Q: How can a nanobody cover exposed aromatic and aliphatic side chains while accommodating the charges around them? That is the problem on this type II toxin-antitoxin RelE/ParE family toxin from Streptococcus sanguinis.

Target: MKKFNFIFDYYDKDEFLDFLDSLDGTPAGKLVRKMEFVEEYGIQESLALQWIKKIDDEMYEVRESANGLFLRVLFVKKKGDPTKYIVLWQFIKKSNKIPLKELNKARRRKKRL

Starting nanobody: EVQLVESGGGLVQPGGSLRLSCAASGRTDNVETMGWYRQAPGKGRELVAGINAADGSTGYADSVKGRFTISRDNAKNTLYLQMNSLRPEDTAVYYCAFIEFPLVGGRVVPYEYWGQGTLVTVSS

The two are predicted to dock like this:
Amino acid sequence: MKKFNFIFDYYDKDEFLDFLDSLDGTPAGKLVRKMEFVEEYGIQESLALQWIKKIDDEMYEVRESANGLFLRVLFVKKKGDPTKYIVLWQFIKKSNKIPLKELNKARRRKKRL
Amino acid sequence: EVQLVESGGGLVQPGGSLRLSCAASGRTDNVETMGWYRQAPGKGRELVAGINAADGSTGYADSVKGRFTISRDNAKNTLYLQMNSLRPEDTAVYYCAFIEFPLVGGRVVPYEYWGQGTLVTVSS
């Protein structure tokens, strides 16, 4: 039950923590706990449970909703380490569509890995 | 606290259909994820299908895509699994699970709830 399938690493951990600090405690807490469950359950179960969704180029998004906010965390598999995935970017989705600027930021970071 | 009771299992021939039900009682306000799992004899428990309570989106294991459909009736607080085109390899005990993220003392503390299971046997 505490055995993790993988662990999240971060392209920029300070940036991720700043994002959490910009949220009220409940949305931040729900997001962190969802990410821990994704680590515990692994990619395949998390996809089936709709905690994550696959994006192009082996990129995934964590999906969390709290207090009317739609939180998204974009991440990819770490090359050469099946036990790690790297968080590339995080944002609040304000509309029904994911803005291309958010996706392109994550894609640019993916290329620098 | 949430209590889950599965029903609808049984013996069916290959190519047949069954509909499983999972009746939930108790407080379900914070339930965000509902799903069906199965465990075949001598194997580990595997996820079959899931549904997101907030937006109704669904996901499926590759082995059941196109044959199984998960759905929810909010008024009856019931989760369903429609299983079509059943195969012998679908034989398993099927479990429903609800996962909630309640606030306890201002903190989010997730809980998992499981039913007792219902047996599905697909055999000639």
């Amino acid at each position: 039950m505490k055995k993790f399938n993988f662990i999240f690493d971060y392209y920029d951990k300070d940036e991720f923590l700043d994002f959490l600090d910009s949220l009220d405690g409940t949305p931040a807490g729900k997001l962190v706990r969802k990410m821990e469950f994704v680590e515990e359950y692994g990619i395949q179960e998390s996809l089936a449970l709709q905690w994550i969704k696959k994006i192009d180029d082996e990129m995934y998004e964590v999906r969390e909703s709290a207090n009317g906010l739609f939180l998204r965390v974009l991440f990819v598999k770490k090359k050469g380490d099946p036990t790690k995935y790297i968080v590339l970017w995080q944002f609040i989705k304000k509309s029904n569509k994911i803005p291309l600027k958010e996706l392109n930021k994550a894609r640019r970071r993916k290329k620098r890995l | 606290e949430v209590q889950l009771v599965e029903s609808g299992g049984g013996l069916v021939q290959p190519g047949g259909s069954l509909r499983l039900s999972c009746a939930a009682s108790g407080r379900t306000d914070n339930v965000e994820t509902m799903g069906w799992y199965r465990q075949a004899p001598g194997k580990g428990r595997e996820l079959v299908a899931g549904i997101n309570a907030a937006d109704g989106s669904t996901g499926y294991a590759d082995s059941v895509k196109g044959r199984f459909t998960i759905s929810r009736d909010n008024a009856k607080n019931t989760l369903y699994l429609q299983m079509n085109s059943l195969r012998p390899e679908d034989t398993a005990v099927y479990y429903c699970a609800f996962i909630e993220f309640p606030l306890v003392g201002g903190r989010v503390v997730p809980y998992e709830y499981w039913g007792q299971g219902t047996l599905v046997t697909v055999s000639s």

A: All structures and changes in binding here come from computation, not experiment. Numbering runs sequentially along each chain, without an antibody scheme. The binder's CDR3 lies across a target helix bearing K30, R33 and F37. CDR1 meets the target's L49 and W51, CDR2 reaches its Q50 and R63, and the framework touches its E45 and A48.

Q: What does V108F do in the binder's CDR3?

A: The calculation disfavors it. Valine packs against the target's G29, K30 and R33. With phenylalanine, no reliable pose emerges to show why. The starting design remains the current lead.

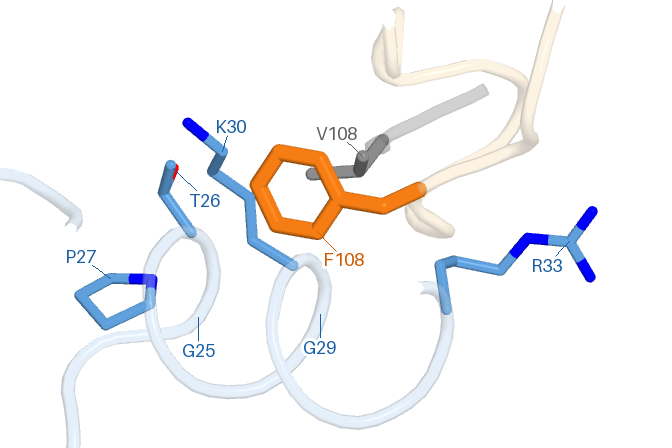
V108F laid onto the earlier pose near target T26, G29, K30 and R33, with the old side chain gray, the new one orange and target residues blue. Only one of the repeated predictions is pictured each time, with dashes for its possible hydrogen bonds; the text follows the consensus of the predictions, so the two can differ.

Q: And G50A in CDR2 with F101L in CDR3?

A: This design underperforms in silico. G50 grazes the target's A48 and L49, while F101 packs against its R33 and F37. The mutant's placement is uncertain, so neither mutation can be singled out.

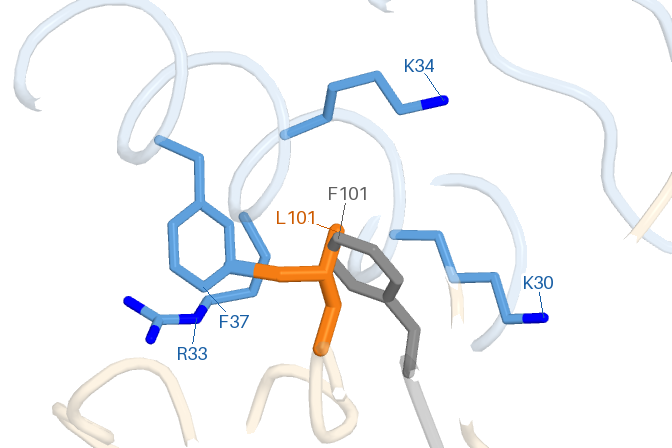
F101L near target K30, R33, K34 and F37.

Q: What about N52R and A54E, both in CDR2?

A: The pair outperforms the start in silico and becomes the current lead. N52 only brushes the target's Q50 and R63; the longer arginine packs against both, despite nearby positive charges. A54 has no steady partner, whereas glutamate hydrogen-bonds to target S65. The added reach may outweigh some packing lost on target W51 and F37.

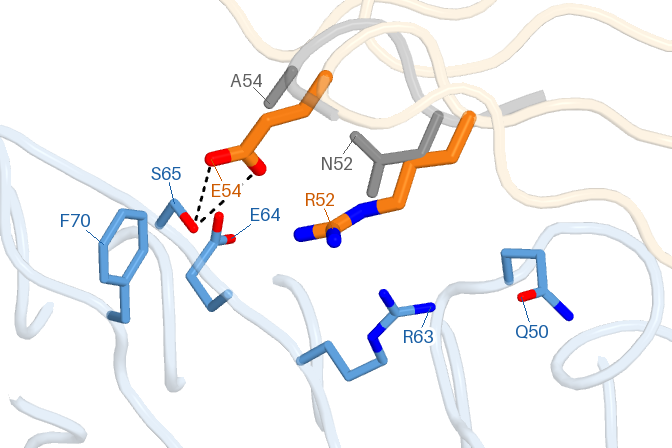
N52R and A54E near target Q50, R63, E64 and S65.

Q: How does P110L fare in CDR3?

A: The calculation favors it, and it is carried forward. Proline rests on the target's R33 and F37; leucine contacts its F37, Y41 and W51, an aromatic patch that plausibly suits a larger hydrophobic group. Binder G50 also gains a backbone hydrogen bond with target A48, while binder G59 loses one.

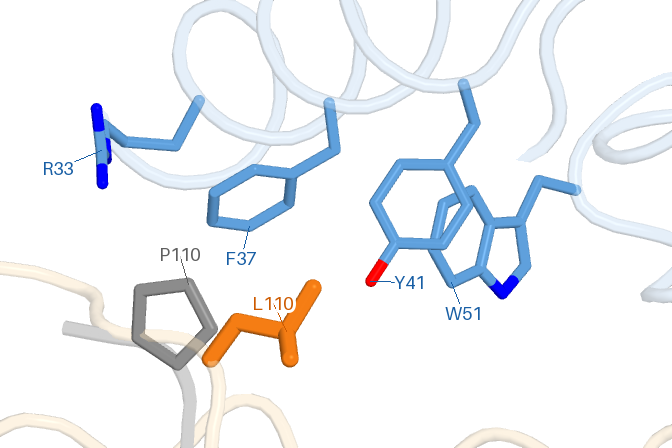
P110L near target R33, F37, Y41 and W51.

Q: What happens with S57R in CDR2 and F101Y?

A: They underperform badly in silico. In the current lead, S57 hydrogen-bonds to the target's Q50 and R63, and F101 contacts its K34, F37 and W51. An arginine near R63 or a buried hydroxyl could be costly, but there is no dependable pose to check.

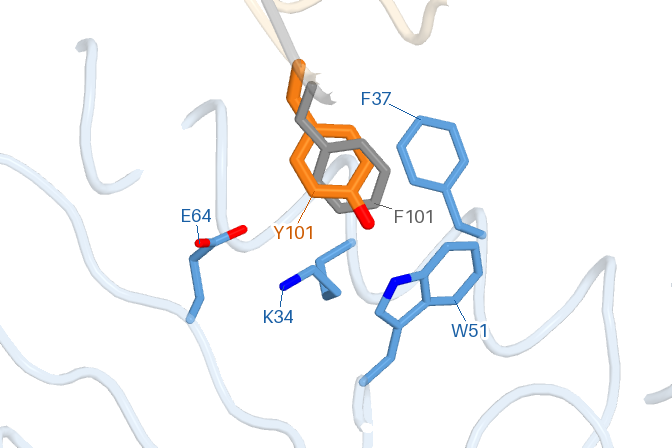
F101Y near target K34, F37, W51 and E64.

Q: And G50Y with E112D in CDR3?

A: The calculation strongly disfavors them, and the pose is unresolved. Tyrosine might crowd G50's backbone bond to target A48, and aspartate might be too short to keep E112's hydrogen bond to target Y41.

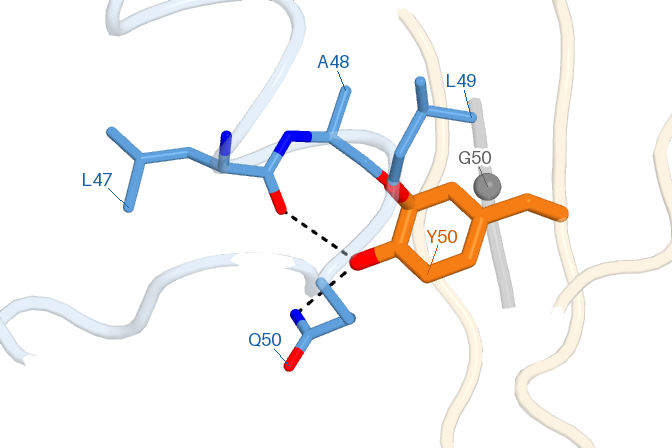
G50Y near target L47, A48, L49 and Q50.

Q: What about E32I in CDR1 with G50H?

A: This design falls far below the current lead in silico. It removes E32's salt bridge to target K34 and puts a ring beside the backbone contact with target A48. Without a trustworthy pose, the cause stays open.

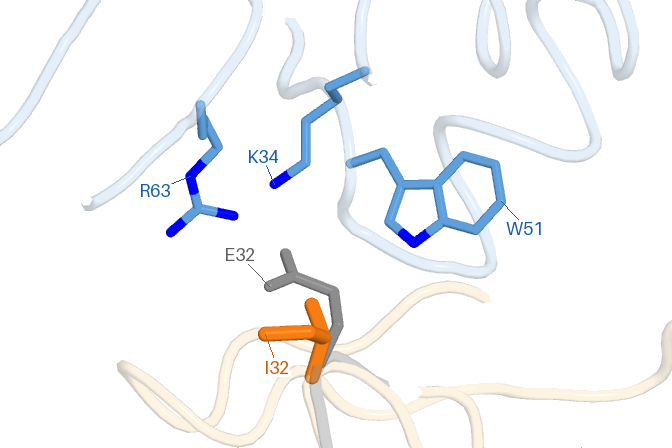
E32I laid onto the earlier pose near target K34, W51 and R63.

Q: How do R52P and D55L fare in CDR2?

A: They are heavily disfavored by the calculation and yield no convincing pose. R52 packs against the target's Q50 and R63, and D55 forms a salt bridge with that arginine. Proline lacks the reach and leucine the charge, so either could contribute.

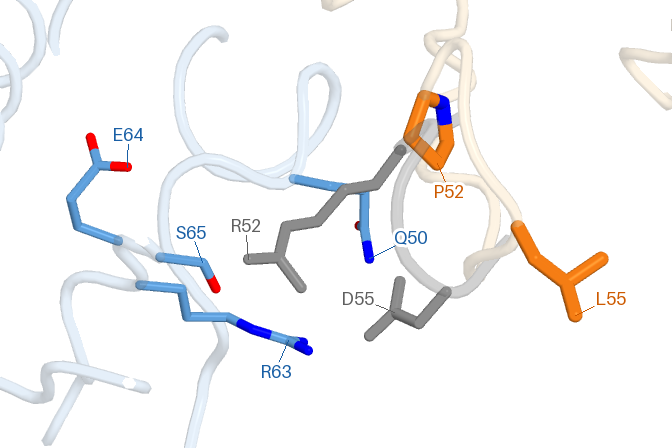
R52P and D55L near target Q50, R63, E64 and S65.

Q: What if V108F comes with V109T?

A: The calculation favors this design, making it the current lead. F108 keeps valine's contacts with target K30 and R33 and extends over T26 and G29, where the absent side chain presumably leaves room for a ring. Position 109 stays peripheral, brushing target R33 instead of F37. V108F alone underperforms in the starting design, so the difference may lie in T109 or the intervening mutations.

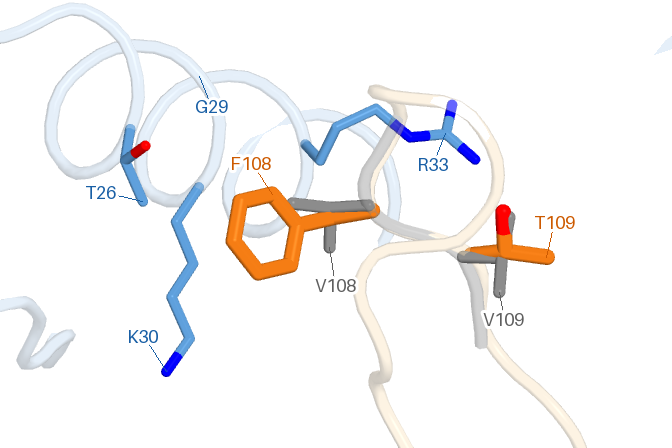
V108F and V109T near target T26, G29, K30 and R33.

Q: And R107K with L110R, both in CDR3?

A: They underperform by a wide margin in silico. Lysine, like R107, sits near the target's positive R33. R110 gains a salt bridge to target E40 and a hydrogen bond to Y41, but loses leucine's contact with W51, and binder I99 and F101 shed packing too. The polar gains apparently cannot repay that.

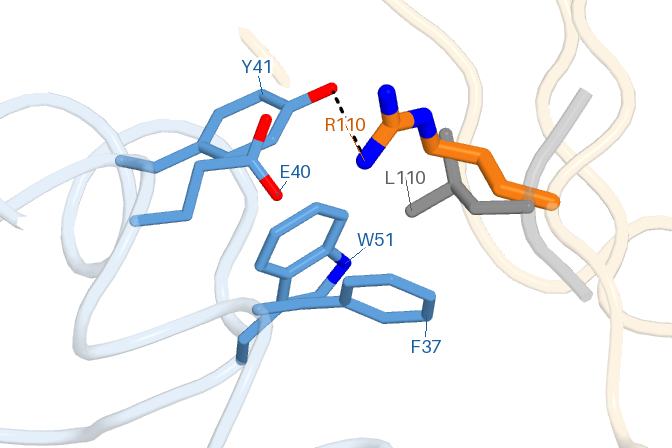
L110R near target F37, E40, Y41 and W51.

Q: What does G105N do in CDR3?

A: The calculation finds no real difference. Neither residue touches the target steadily, and the current lead stands.

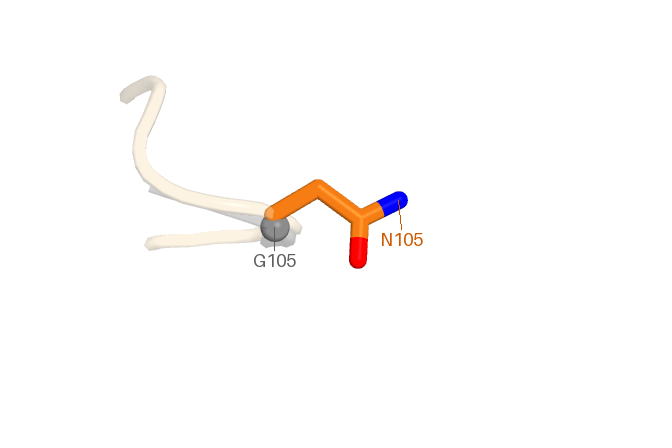
G105N, with no target residue close enough to draw.

Q: What about R107G and T109N?

A: They roughly tie in silico and are not kept. Glycine removes a positive charge near target R33, and asparagine hydrogen-bonds to that residue, which threonine only skims. Losing binder Y37's bond to target E45 and I99's packing on target W51 may offset this.

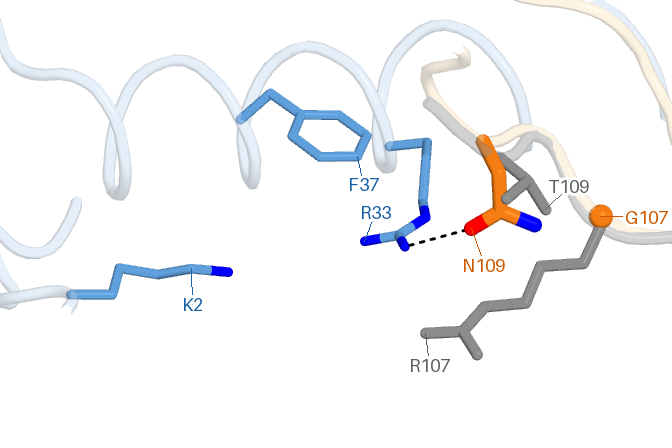
R107G and T109N near target K2, R33 and F37.

Q: And E32L?

A: It is neither favored nor disfavored by the calculation. Glutamate forms a salt bridge with target K34 and a hydrogen bond with W51, but lies near the negative E64. Leucine packs against K34 and W51 instead, seemingly an even trade.

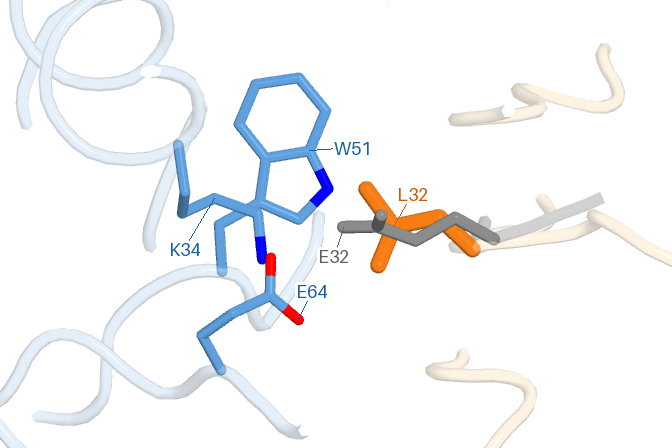
E32L near target K34, W51 and E64.

Q: How does E32S compare?

A: It also performs on a par in silico, so E32 stays. Serine makes no steady target contact, suggesting that glutamate's bonds bring little net benefit, perhaps because of repulsion from target E64.

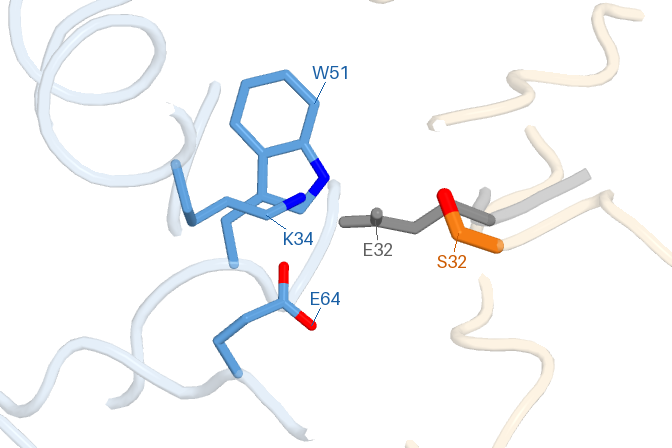
E32S near target K34, W51 and E64.

Q: What about T33L in CDR1 with R52H?

A: The calculation disfavors them sharply. Leucine still touches target L49 but cannot make threonine's hydrogen bond to W51. Histidine keeps target Q50 but loses R63. The framework's Y37 and L47 also lose hold of target E45, suggesting a wider disturbance.

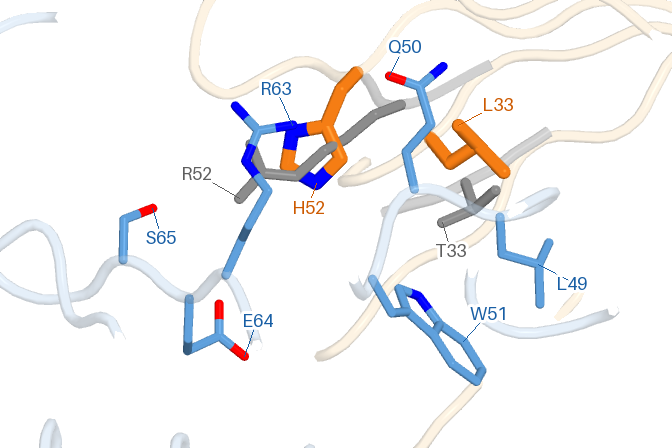
T33L and R52H near target L49, Q50, W51 and R63.

Q: And I99M in CDR3?

A: It comes out level in silico and is not adopted. Isoleucine contacts target L49 and W51, methionine only L49. Binder L110 regains target Y41, possibly compensating.

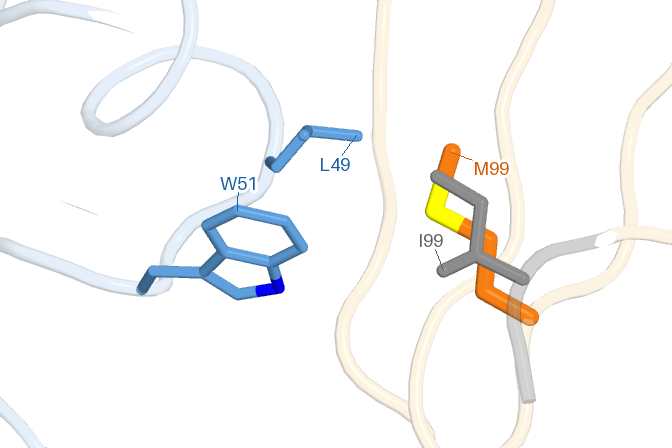
I99M near target L49 and W51.

Q: What do G50V and R107T do?

A: They underperform the current lead in silico. Valine packs against target Q50, but the backbone bond to A48 disappears, as do binder T33's contacts with target L49 and W51. T107 removes a like charge beside target R33 and hardly touches it. Crowding at position 50 is a plausible cause.

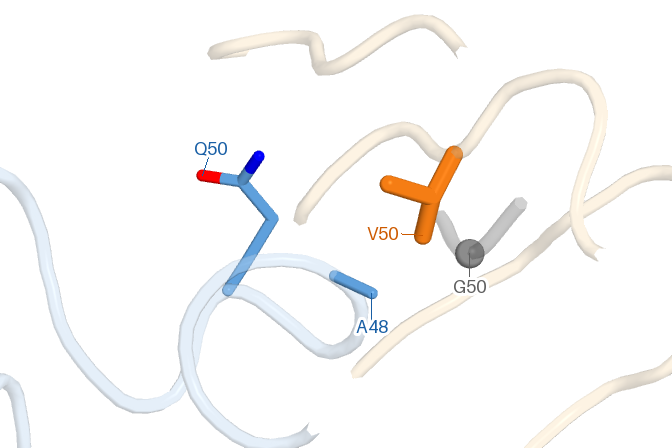
G50V near target A48 and Q50.

Q: And G50R with F101Y?

A: The design is strongly disfavored by the calculation, with no credible pose. Arginine adds bulk where glycine meets target A48, and tyrosine adds a hydroxyl to a ring nestled among target K30, R33, K34 and F37. Either might interfere.

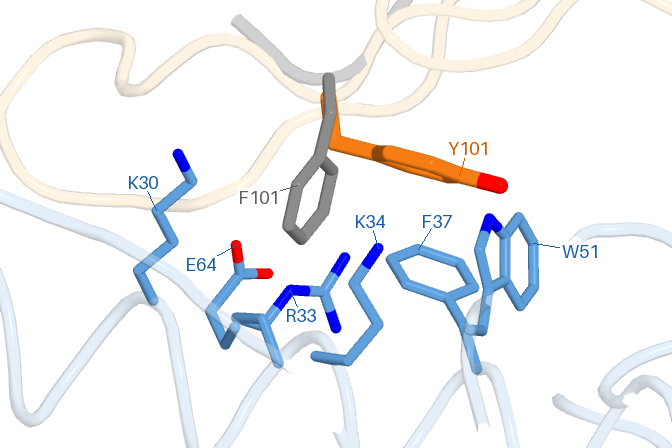
F101Y laid onto the earlier pose near target K30, R33, K34, F37 and W51.

Q: What about E32D with S57N?

A: Together they outperform the current lead in silico and replace it. Aspartate keeps glutamate's bonds to target K34 and W51. Asparagine gives up serine's hydrogen bonds to target Q50 and R63 and packs against Q50 and K53, while binder T33 and R52 gain hydrogen bonds to the target backbone. Those may help, but neither mutation is isolated.

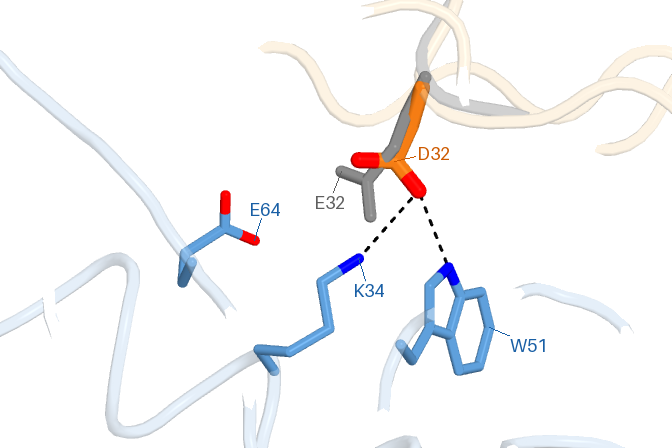
E32D near target K34, W51 and E64.

Q: Which design is best overall?

A: This last one, which far outperforms the start in silico and has a confidently predicted interface. It carries E32D, N52R, A54E, S57N, V108F, V109T and P110L.

Final nanobody: EVQLVESGGGLVQPGGSLRLSCAASGRTDNVDTMGWYRQAPGKGRELVAGIRAEDGNTGYADSVKGRFTISRDNAKNTLYLQMNSLRPEDTAVYYCAFIEFPLVGGRFTLYEYWGQGTLVTVSS

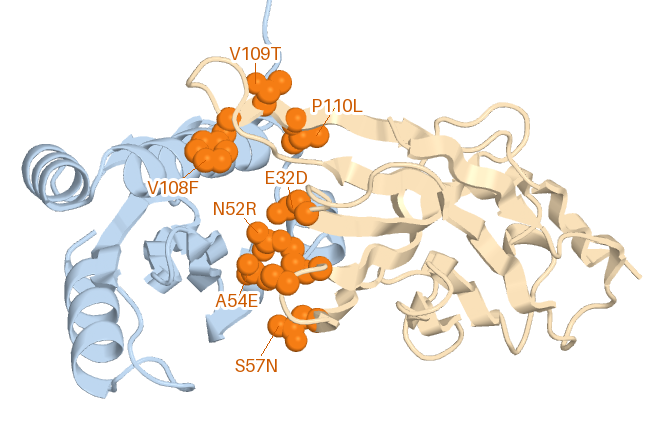
The final complex, with the target pale blue, the binder pale orange and side chains that differ from the start as orange spheres.

Q: What does this target want from a binder?

A: The predictions favor hydrophobic CDR3 side chains: L110 on the target's F37, Y41 and W51, I99 on its L49 and W51, and F101 and, in this context, F108 along its helix. They favor polar partners around that core: T33 for target W51, long R52 for Q50 and R63, E54 for S65, D55 for R63 and N57 for Q50 and K53. Binder Y37 and E112 add hydrogen bonds to target E45 and Y41. Binder positions 32, 105, 107 and 109 appear more tolerant.

The predictions argue for keeping the binder's G50, whose backbone meets target A48, and against replacing F101, putting a charge at 110, or giving up the side chains that reach target W51 from 33 and R63 from 52 and 55. Those warnings all rest on paired mutations, so individual blame remains an inference.